The binder covered a surface of the bacterial CRISPR-associated endoribonuclease Cas2 formed by two helices and the strands and loops beside them. One helix presented asparagines next to a leucine and a tyrosine, while the other carried neighbouring positive and negative charges.

Target sequence: MSEKFIVVVYDISSDKRRTKLHNILLNYGTPVQYSVFECLLNEREEKQMRQAVKKVIRPRKDHVRFYTLCANCQNKVETTGHREILGPPPPAIIIGDEDGDDRGG

The starting design, an 84-residue minibinder: SPFERLERLRRRVDAAIEAPIETPAEIEEFDRLLAELGDAFDDAHYELSSEAELERLDQEHVEIGQRARRRLREAEAELAARAQ

Here is the predicted structure of the unmutated complex.
């Protein structure tokens, strides 16, 4: 089975869901920046990851992007600076039309 | 306790990495064990509040996960080669 280099970028409005998503993604890859994971997965593992993500996110409130690249494209990643991996980034302050209660479907 | 469950599952995964994996059923069982380990890390994460402890837990999760997935991919490749 061929491996793929998958970059997962997410914007999750709930602290609870963001922490849960972070913990799920640790099963599949490495947190490399604010709300960014890098994963090297075969097709079966990618399907598992996508299903686990789907179960956690609220599609009307949350956004997740999957950038699927070839495995060799991982070698083209360049990094400047260094960041400690301390868990999910701090939540953004959101002032909007939601009352702050997480209302699932 | 969540930490006792995590320790037990960590030991089981470490043992499974070193053991032969020769059948599709064994691959599925290893994959299921990894899912249980992930759940155990999640539960342990809930019990901690120190940033240093949480960082250490995440590092341990990544480290064992990478070893386990590498082993699983090796086993899948070996099984596919034998089937030809």
């Amino acid at each position: 089975m061929s491996e793929k280099f998958i970059v997962v970028v997410y914007d999750i409005s709930s602290d609870k869901r963001r922490t849960k998503l972070h913990n799920i993604l640790l099963n599949y890859g490495t947190p490399v920046q604010y709300s960014v994971f890098e994963c090297l997965l075969n097709e079966r593992e990618e399907k598992q990851m996508r299903q686990a993500v789907k179960k956690v996110i609220r599609p009307r409130k949350d956004h997740v992007r999957f950038y699927t690249l070839c495995a060799n494209c991982q070698n083209k990643v360049e990094t400047t600076g260094h960041r400690e991996i301390l868990g999910p980034p701090p939540p953004a302050i959101i002032i909007g039309d939601e009352d702050g209660d997480d209302r699932g479907g | 306790s969540p930490f006792e469950r995590l320790e037990r599952l960590r030991r089981r995964v470490d043992a499974a990495i070193e053991a032969p994996i020769e059948t599709p059923a064994e691959i599925e069982e290893f994959d299921r064990l990894l899912a249980e380990l992930g759940d155990a890390f999640d539960d342990a994460h809930y019990e901690l509040s120190s940033e240093a402890e949480l960082e250490r837990l995440d590092q341990e999760h990544v480290e064992i996960g990478q070893r386990a997935r590498r082993r699983l991919r090796e086993a899948e490749a070996e099984l596919a080669a034998r089937a030809q």

From the binder's second helix, D31 reached target R44 and Q48, and D42 met target K20 and N23. Its third helix ran from target H22 and L26, past N27 and Y28, to the charged group of E3, R44 and E45. All structures and binding changes described here came from computational prediction, with nothing measured. Each trial mutated the best design so far, called the template.

Trial 1 changed V to M at position 62, and the modelled interaction became much weaker. On the binder's third helix, V62 had only grazed target L26, G29, T30 and P31. With methionine, the binder could no longer be placed reliably on the target. The longer side chain may have lacked room in this arrangement, and the starting design remained the template.

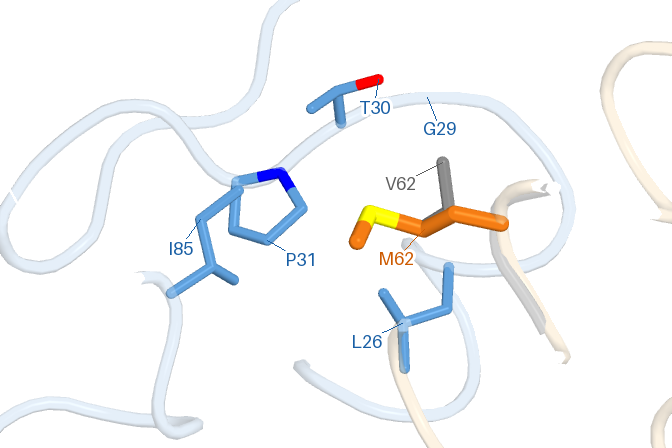
V to M at position 62, overlaid on the earlier pose, with the old side chain gray, the new one orange, and target L26, G29, T30 and P31 blue. In every panel, a dashed line is a polar contact in that particular model; the discussion ignores those that don't recur across predictions.

In trial 2, R to V at position 69 was predicted to weaken binding greatly. Binder R69, on the third helix, had hydrogen-bonded to the backbone of target N27, rested against Y28 and formed a salt bridge with E45. Valine has neither the reach nor the charge for that role, which probably explains why no dependable bound arrangement emerged. Arginine stayed.

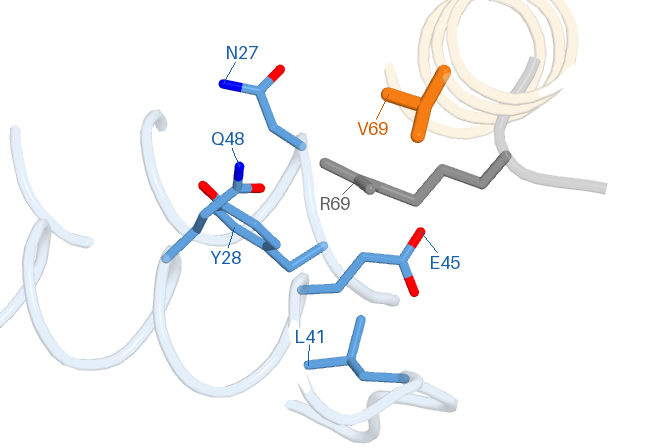
R to V at position 69, with target N27, Y28, L41, E45 and Q48.

Trial 3, Y to L at position 46, gave a weaker modelled interaction and was discarded. This tyrosine on the binder's second helix had no consistent contact with the target, yet the binder's placement became uncertain without it. The contacts did not explain the loss.

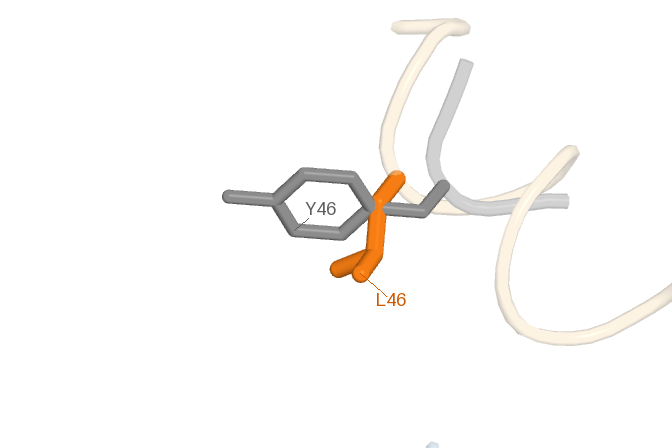
Y to L at position 46, with no target residue near enough to draw.

Trial 4 changed D to T at position 42 and left predicted binding about the same. On the second helix, aspartate had formed a salt bridge with target K20 and a hydrogen bond with N23, whereas threonine simply lay against both. The binder shifted, bringing its H45 to target T19 and its Y46 to target K16, while its R73 stopped packing against target E3. The new contacts may have offset the lost charge pair. The template was unchanged.

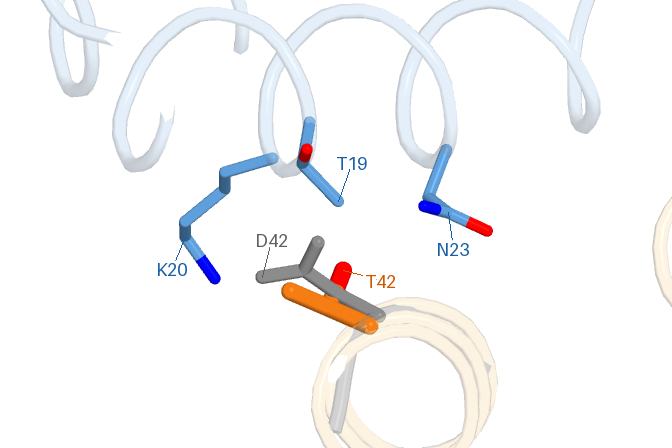
D to T at position 42, with target T19, K20 and N23 and the old binder overlaid on the new pose.

With R to H at position 69, trial 5 made the modelled interaction far weaker. As with valine, no convincing complex formed. Histidine can make hydrogen bonds, but it is shorter than arginine and mostly neutral, so it probably could not link the backbone of target N27 to the charge of E45. The mutation was dropped.

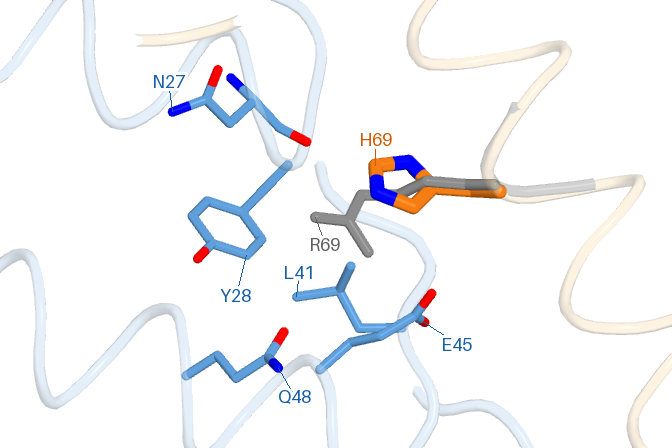
R to H at position 69, overlaid on the earlier pose, with target N27, Y28, L41, E45 and Q48.

In trial 6, G to A at position 65 was predicted to strengthen binding greatly. The glycine, on the third helix, had made no lasting target contact, but alanine set its methyl group against target N27. The binder moved, adding packing between its H45 and target T19 and between its R73 and target E45. Alanine also favors a helix more than glycine does, so it may have both filled a small gap and steadied the backbone. This variant became the template.

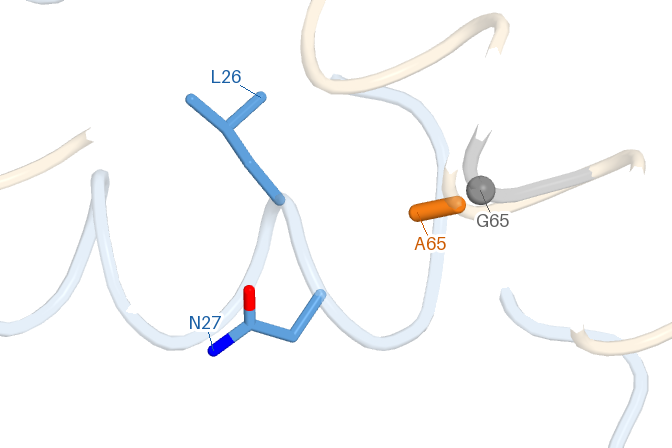
G to A at position 65, with target L26 and N27.

Trial 7 changed D to S at position 31, and predicted binding weakened sharply. From the second helix, aspartate had made a salt bridge with target R44 and a hydrogen bond with Q48. The short, neutral serine held neither. The binder shifted, and although its F41 and H45 found contacts around target N23, its R69 lost the salt bridge to target E45. This suggested that D31 anchored that end of the interface, and it was retained.

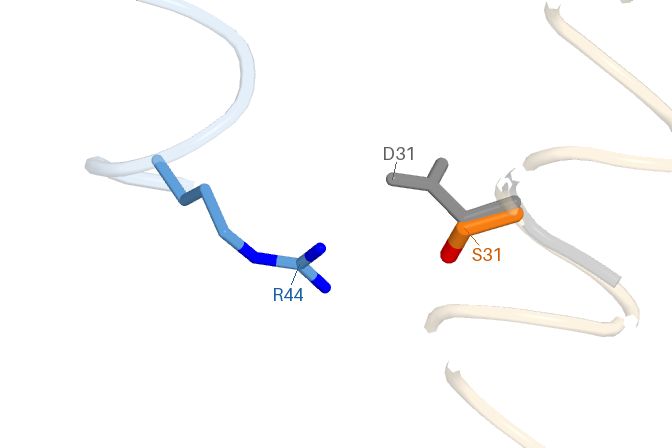
D to S at position 31, with target R44 and the old binder overlaid on the new pose.

Trial 8 combined D to N at position 42 with Q to R at position 59, and the modelled interaction got much weaker. Asparagine kept the hydrogen bond to target N23 but gave up the salt bridge to K20. Position 59, on the third helix, had no regular target partner before or after. Since neutral threonine had been tolerated at 42, lost charge alone was an incomplete explanation, and neither mutation could be blamed separately. Both were discarded.

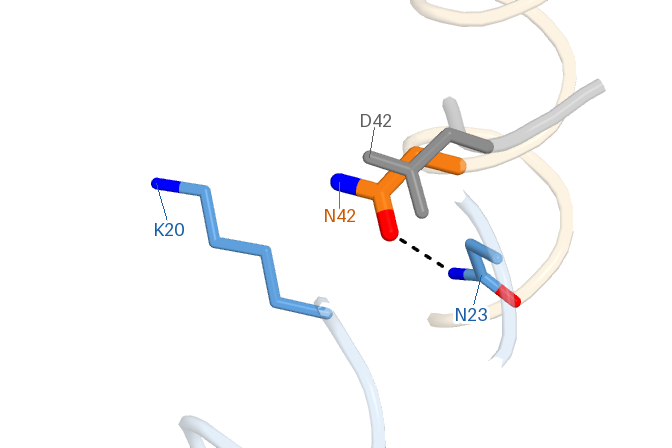
D to N at position 42, with target K20 and N23.

Trial 9, E to V at position 51, made little difference to predicted binding. Neither side chain at this third-helix position engaged the target consistently. Elsewhere, binder F41 settled against target N23 and L26, and binder H45 moved from target T19 to N23. These rearrangements brought no net benefit, and the template stayed as it was.

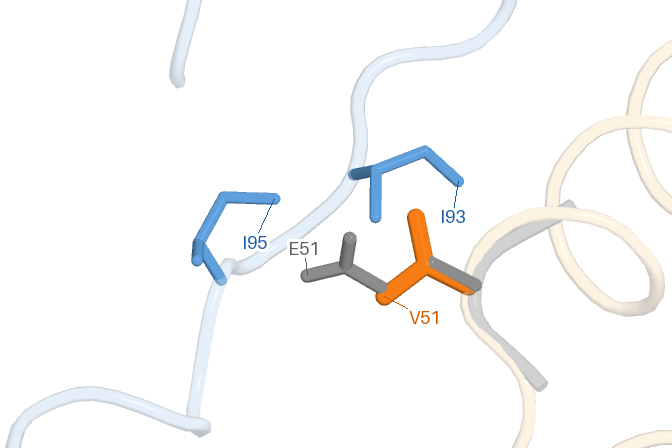
E to V at position 51, with target I93 and I95 and the old binder overlaid on the new pose.

In trial 10, H to R at position 61 was predicted to weaken binding. The histidine, on the third helix, had lain against target L26 and hydrogen-bonded to N27. Arginine did the same and also reached the backbone of target N23. However, binder D42 lost its polar links to target K20 and N23, and binder R73 no longer packed against target E45. The larger side chain seemed to gain contacts at the expense of other residues, and histidine stayed.

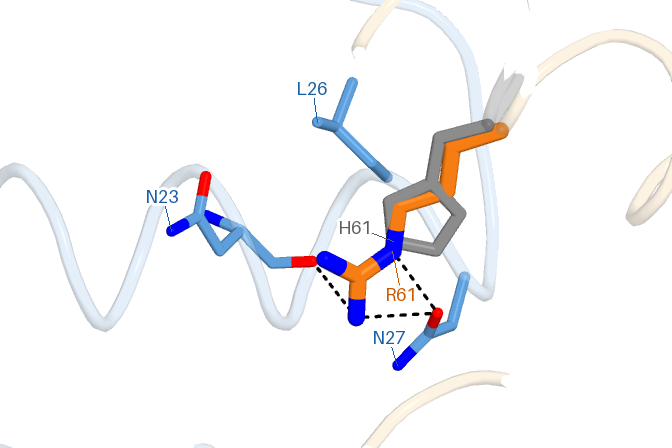
H to R at position 61, with target N23, L26 and N27.

Trial 11 paired A to L at position 35 with R to K at position 73, and the modelled interaction got stronger. On the second helix, leucine brushed target Y28 and Q48, where alanine had made no regular contact. On the third, lysine preserved the salt bridge to target E3 and the hydrogen bond to the L40 backbone, and it still lay against E45 without forming a salt bridge there. Binder F41 also gained packing against target N23 and L26. Extra nonpolar surface or a better-fitting positive side chain could have helped, but the two were not tested apart. Both mutations entered the template.

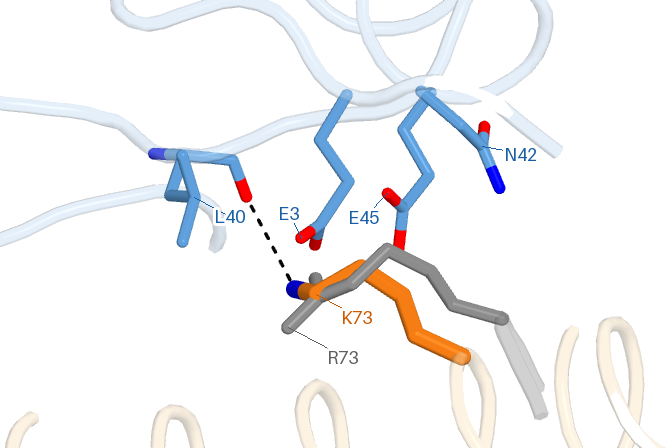
R to K at position 73, with target E3, L40, N42 and E45.

Together, H to S at position 45 and K to Y at position 73 weakened predicted binding greatly in trial 12. On the second helix, serine replaced histidine's packing against target N23 with a hydrogen bond. Tyrosine still touched target E3, but lost lysine's salt bridge to it, the bond to the L40 backbone and the contact with E45. Removing a positive charge from this acidic patch was a plausible cause, although the serine may have contributed. Neither was kept.

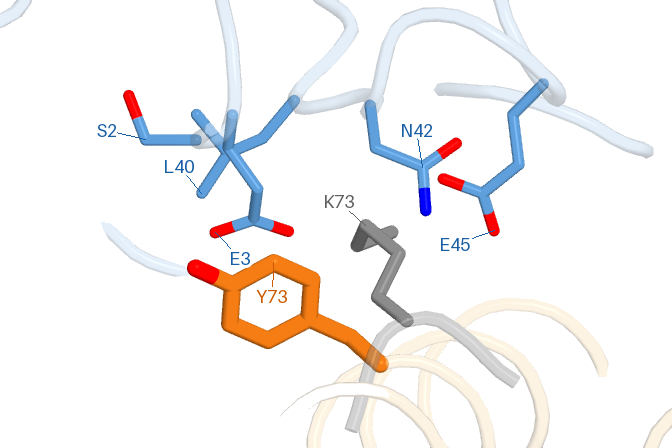
K to Y at position 73, with target S2, E3, L40, N42 and E45.

Trial 13 repeated V to M at position 62, and the modelled interaction was essentially unchanged. Valine by now rested against target L26, and methionine kept that contact while extending to T30 and L86. A mutation that had been very damaging in the starting design was thus tolerated, perhaps because the intervening changes had seated the binder differently. The extra reach gave no advantage, so valine remained.

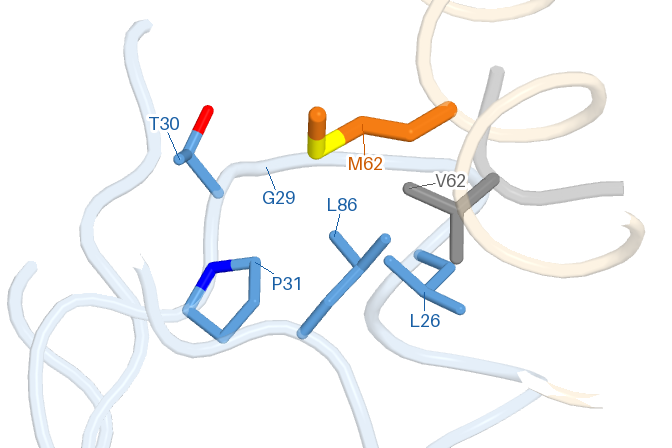
V to M at position 62, with target L26, G29, T30, P31 and L86.

In trial 14, G to A at position 38 was predicted to strengthen binding. The glycine, on the second helix, had skimmed target N27, and alanine made only light contact with N23, I24 and N27. The binder shifted, however: its I27 met target R44, and its L34 backbone hydrogen-bonded to target N27. Binder D31 traded its hydrogen bond with target Q48 for packing, while binder F41 drew back from target N23 and L26. The gain may have come more from a steadier, reseated helix than from the methyl group's own contacts. This design became the template.

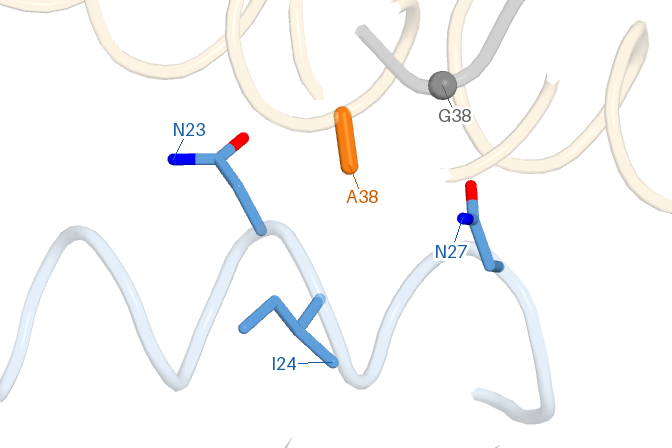
G to A at position 38, with target N23, I24 and N27.

Trial 15 made F to S at position 41 and R to M at position 69, giving a far weaker modelled interaction. On the second helix, serine hydrogen-bonded to target N23, which phenylalanine had only grazed. Methionine stayed against target E45 but lost arginine's salt bridge and its packing with Y28. The result fitted the earlier losses at position 69, though the paired mutation prevented a firm assignment. The template was kept.

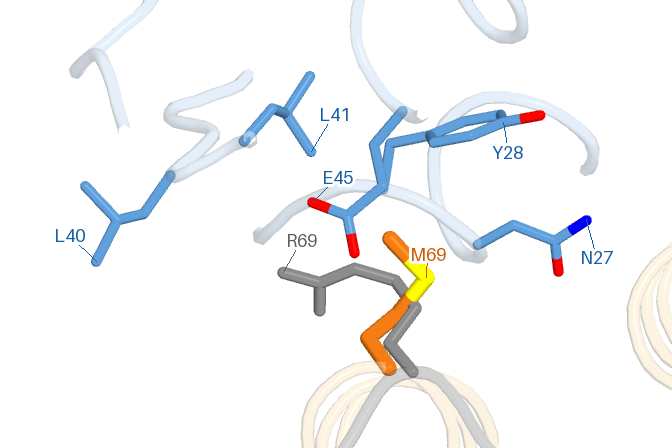
R to M at position 69, with target N27, Y28, L40, L41 and E45.

With E to W at position 76, trial 16 weakened predicted binding. Near the end of the third helix, glutamate had hydrogen-bonded to target N42 and formed a salt bridge with R44. Tryptophan retained only packing against R44. Binder I27 also left target R44, and binder R69 lost its salt bridge to target E45. A large ring appeared to be a poor substitute for a complementary charge, so glutamate stayed.

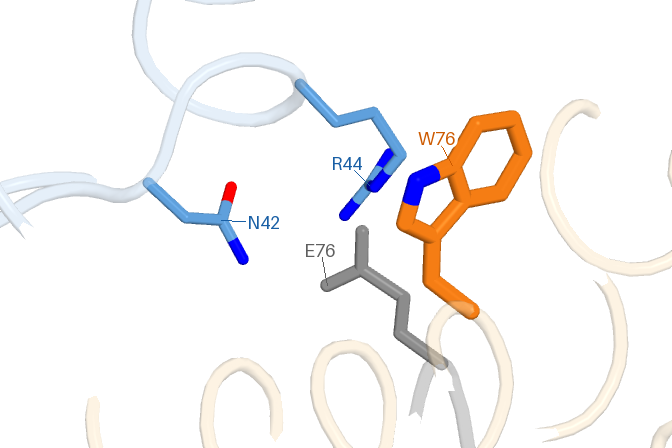
E to W at position 76, with target N42 and R44.

Trial 17 returned to H to R at position 61, and the modelled interaction became much weaker. In this template, histidine nestled against target N23 and L26 while hydrogen-bonding to N27. With arginine, the binder had no reliable placement. Both tests of this mutation suggested that the site suited a compact ring better than a long, charged chain, and it was again discarded.

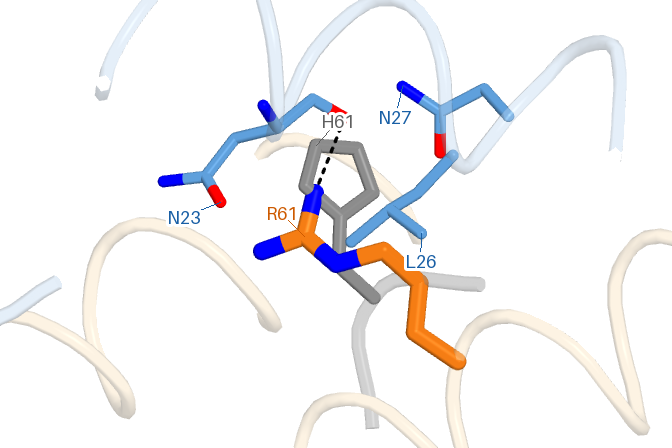
H to R at position 61, beside target N23, L26 and N27.

In trial 18, D to T at position 42 left predicted binding about level. Aspartate had lain against target K20 and N23 and hydrogen-bonded to the K20 backbone. Threonine kept the packing, extended it to T19 and hydrogen-bonded to N23 instead. Binder Y46 reached target K16 and binder H61 bonded to target N23, but binder D39 lost its salt bridge to target K20. Gains and losses apparently balanced, and the template was unchanged.

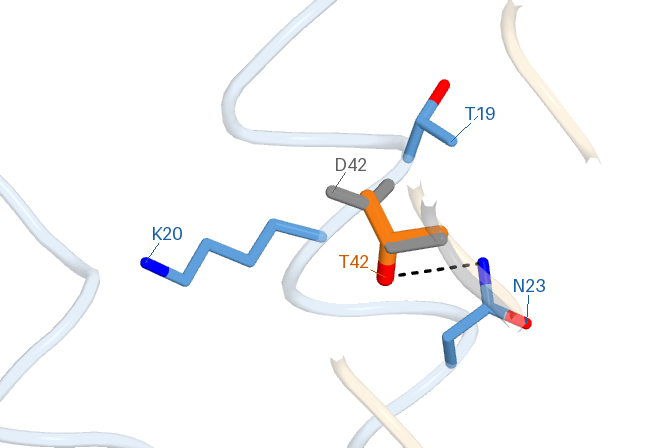
D to T at position 42, with target T19, K20 and N23.

The best design overall was the template from trial 14, carrying A to L at position 35, G to A at positions 38 and 65, and R to K at position 73. It was predicted to bind much more strongly than the starting design, and its interface was modelled with confidence.

Final sequence: SPFERLERLRRRVDAAIEAPIETPAEIEEFDRLLLELADAFDDAHYELSSEAELERLDQEHVEIAQRARRRLKEAEAELAARAQ

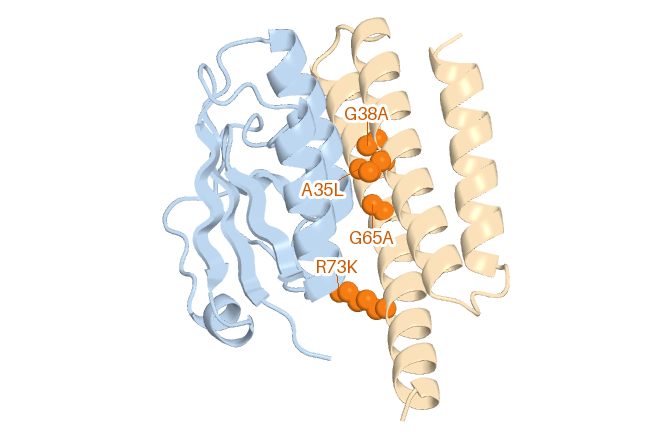
The whole final complex, with the target pale blue, the binder pale orange and the side chains that differ from the start as orange spheres.

Against this surface of Cas2, the predictions favored small, helix-forming side chains facing target N27. Alanine outperformed glycine at binder positions 65 and 38, with the larger gain at 65. Nearby, they favored histidine at 61, lying against target L26 and hydrogen-bonding to N27. At the charged end they favored complementary partners: acidic binder D31 and E76 for target R44, arginine at 69 for target Y28 and E45, and a positive side chain at 73 for target E3 and E45. Lysine at 73 and leucine at 35 were supported only as a pair.

Binder position 42 accepted threonine and position 51 accepted valine, both without benefit, while tolerance of methionine at 62 depended on the template. The predictions argued against replacing binder R69, putting serine at 31 or tryptophan at 76, and lengthening 61 to arginine. They also favored keeping tyrosine over leucine at 46, although it had no consistent target contact when it was tested.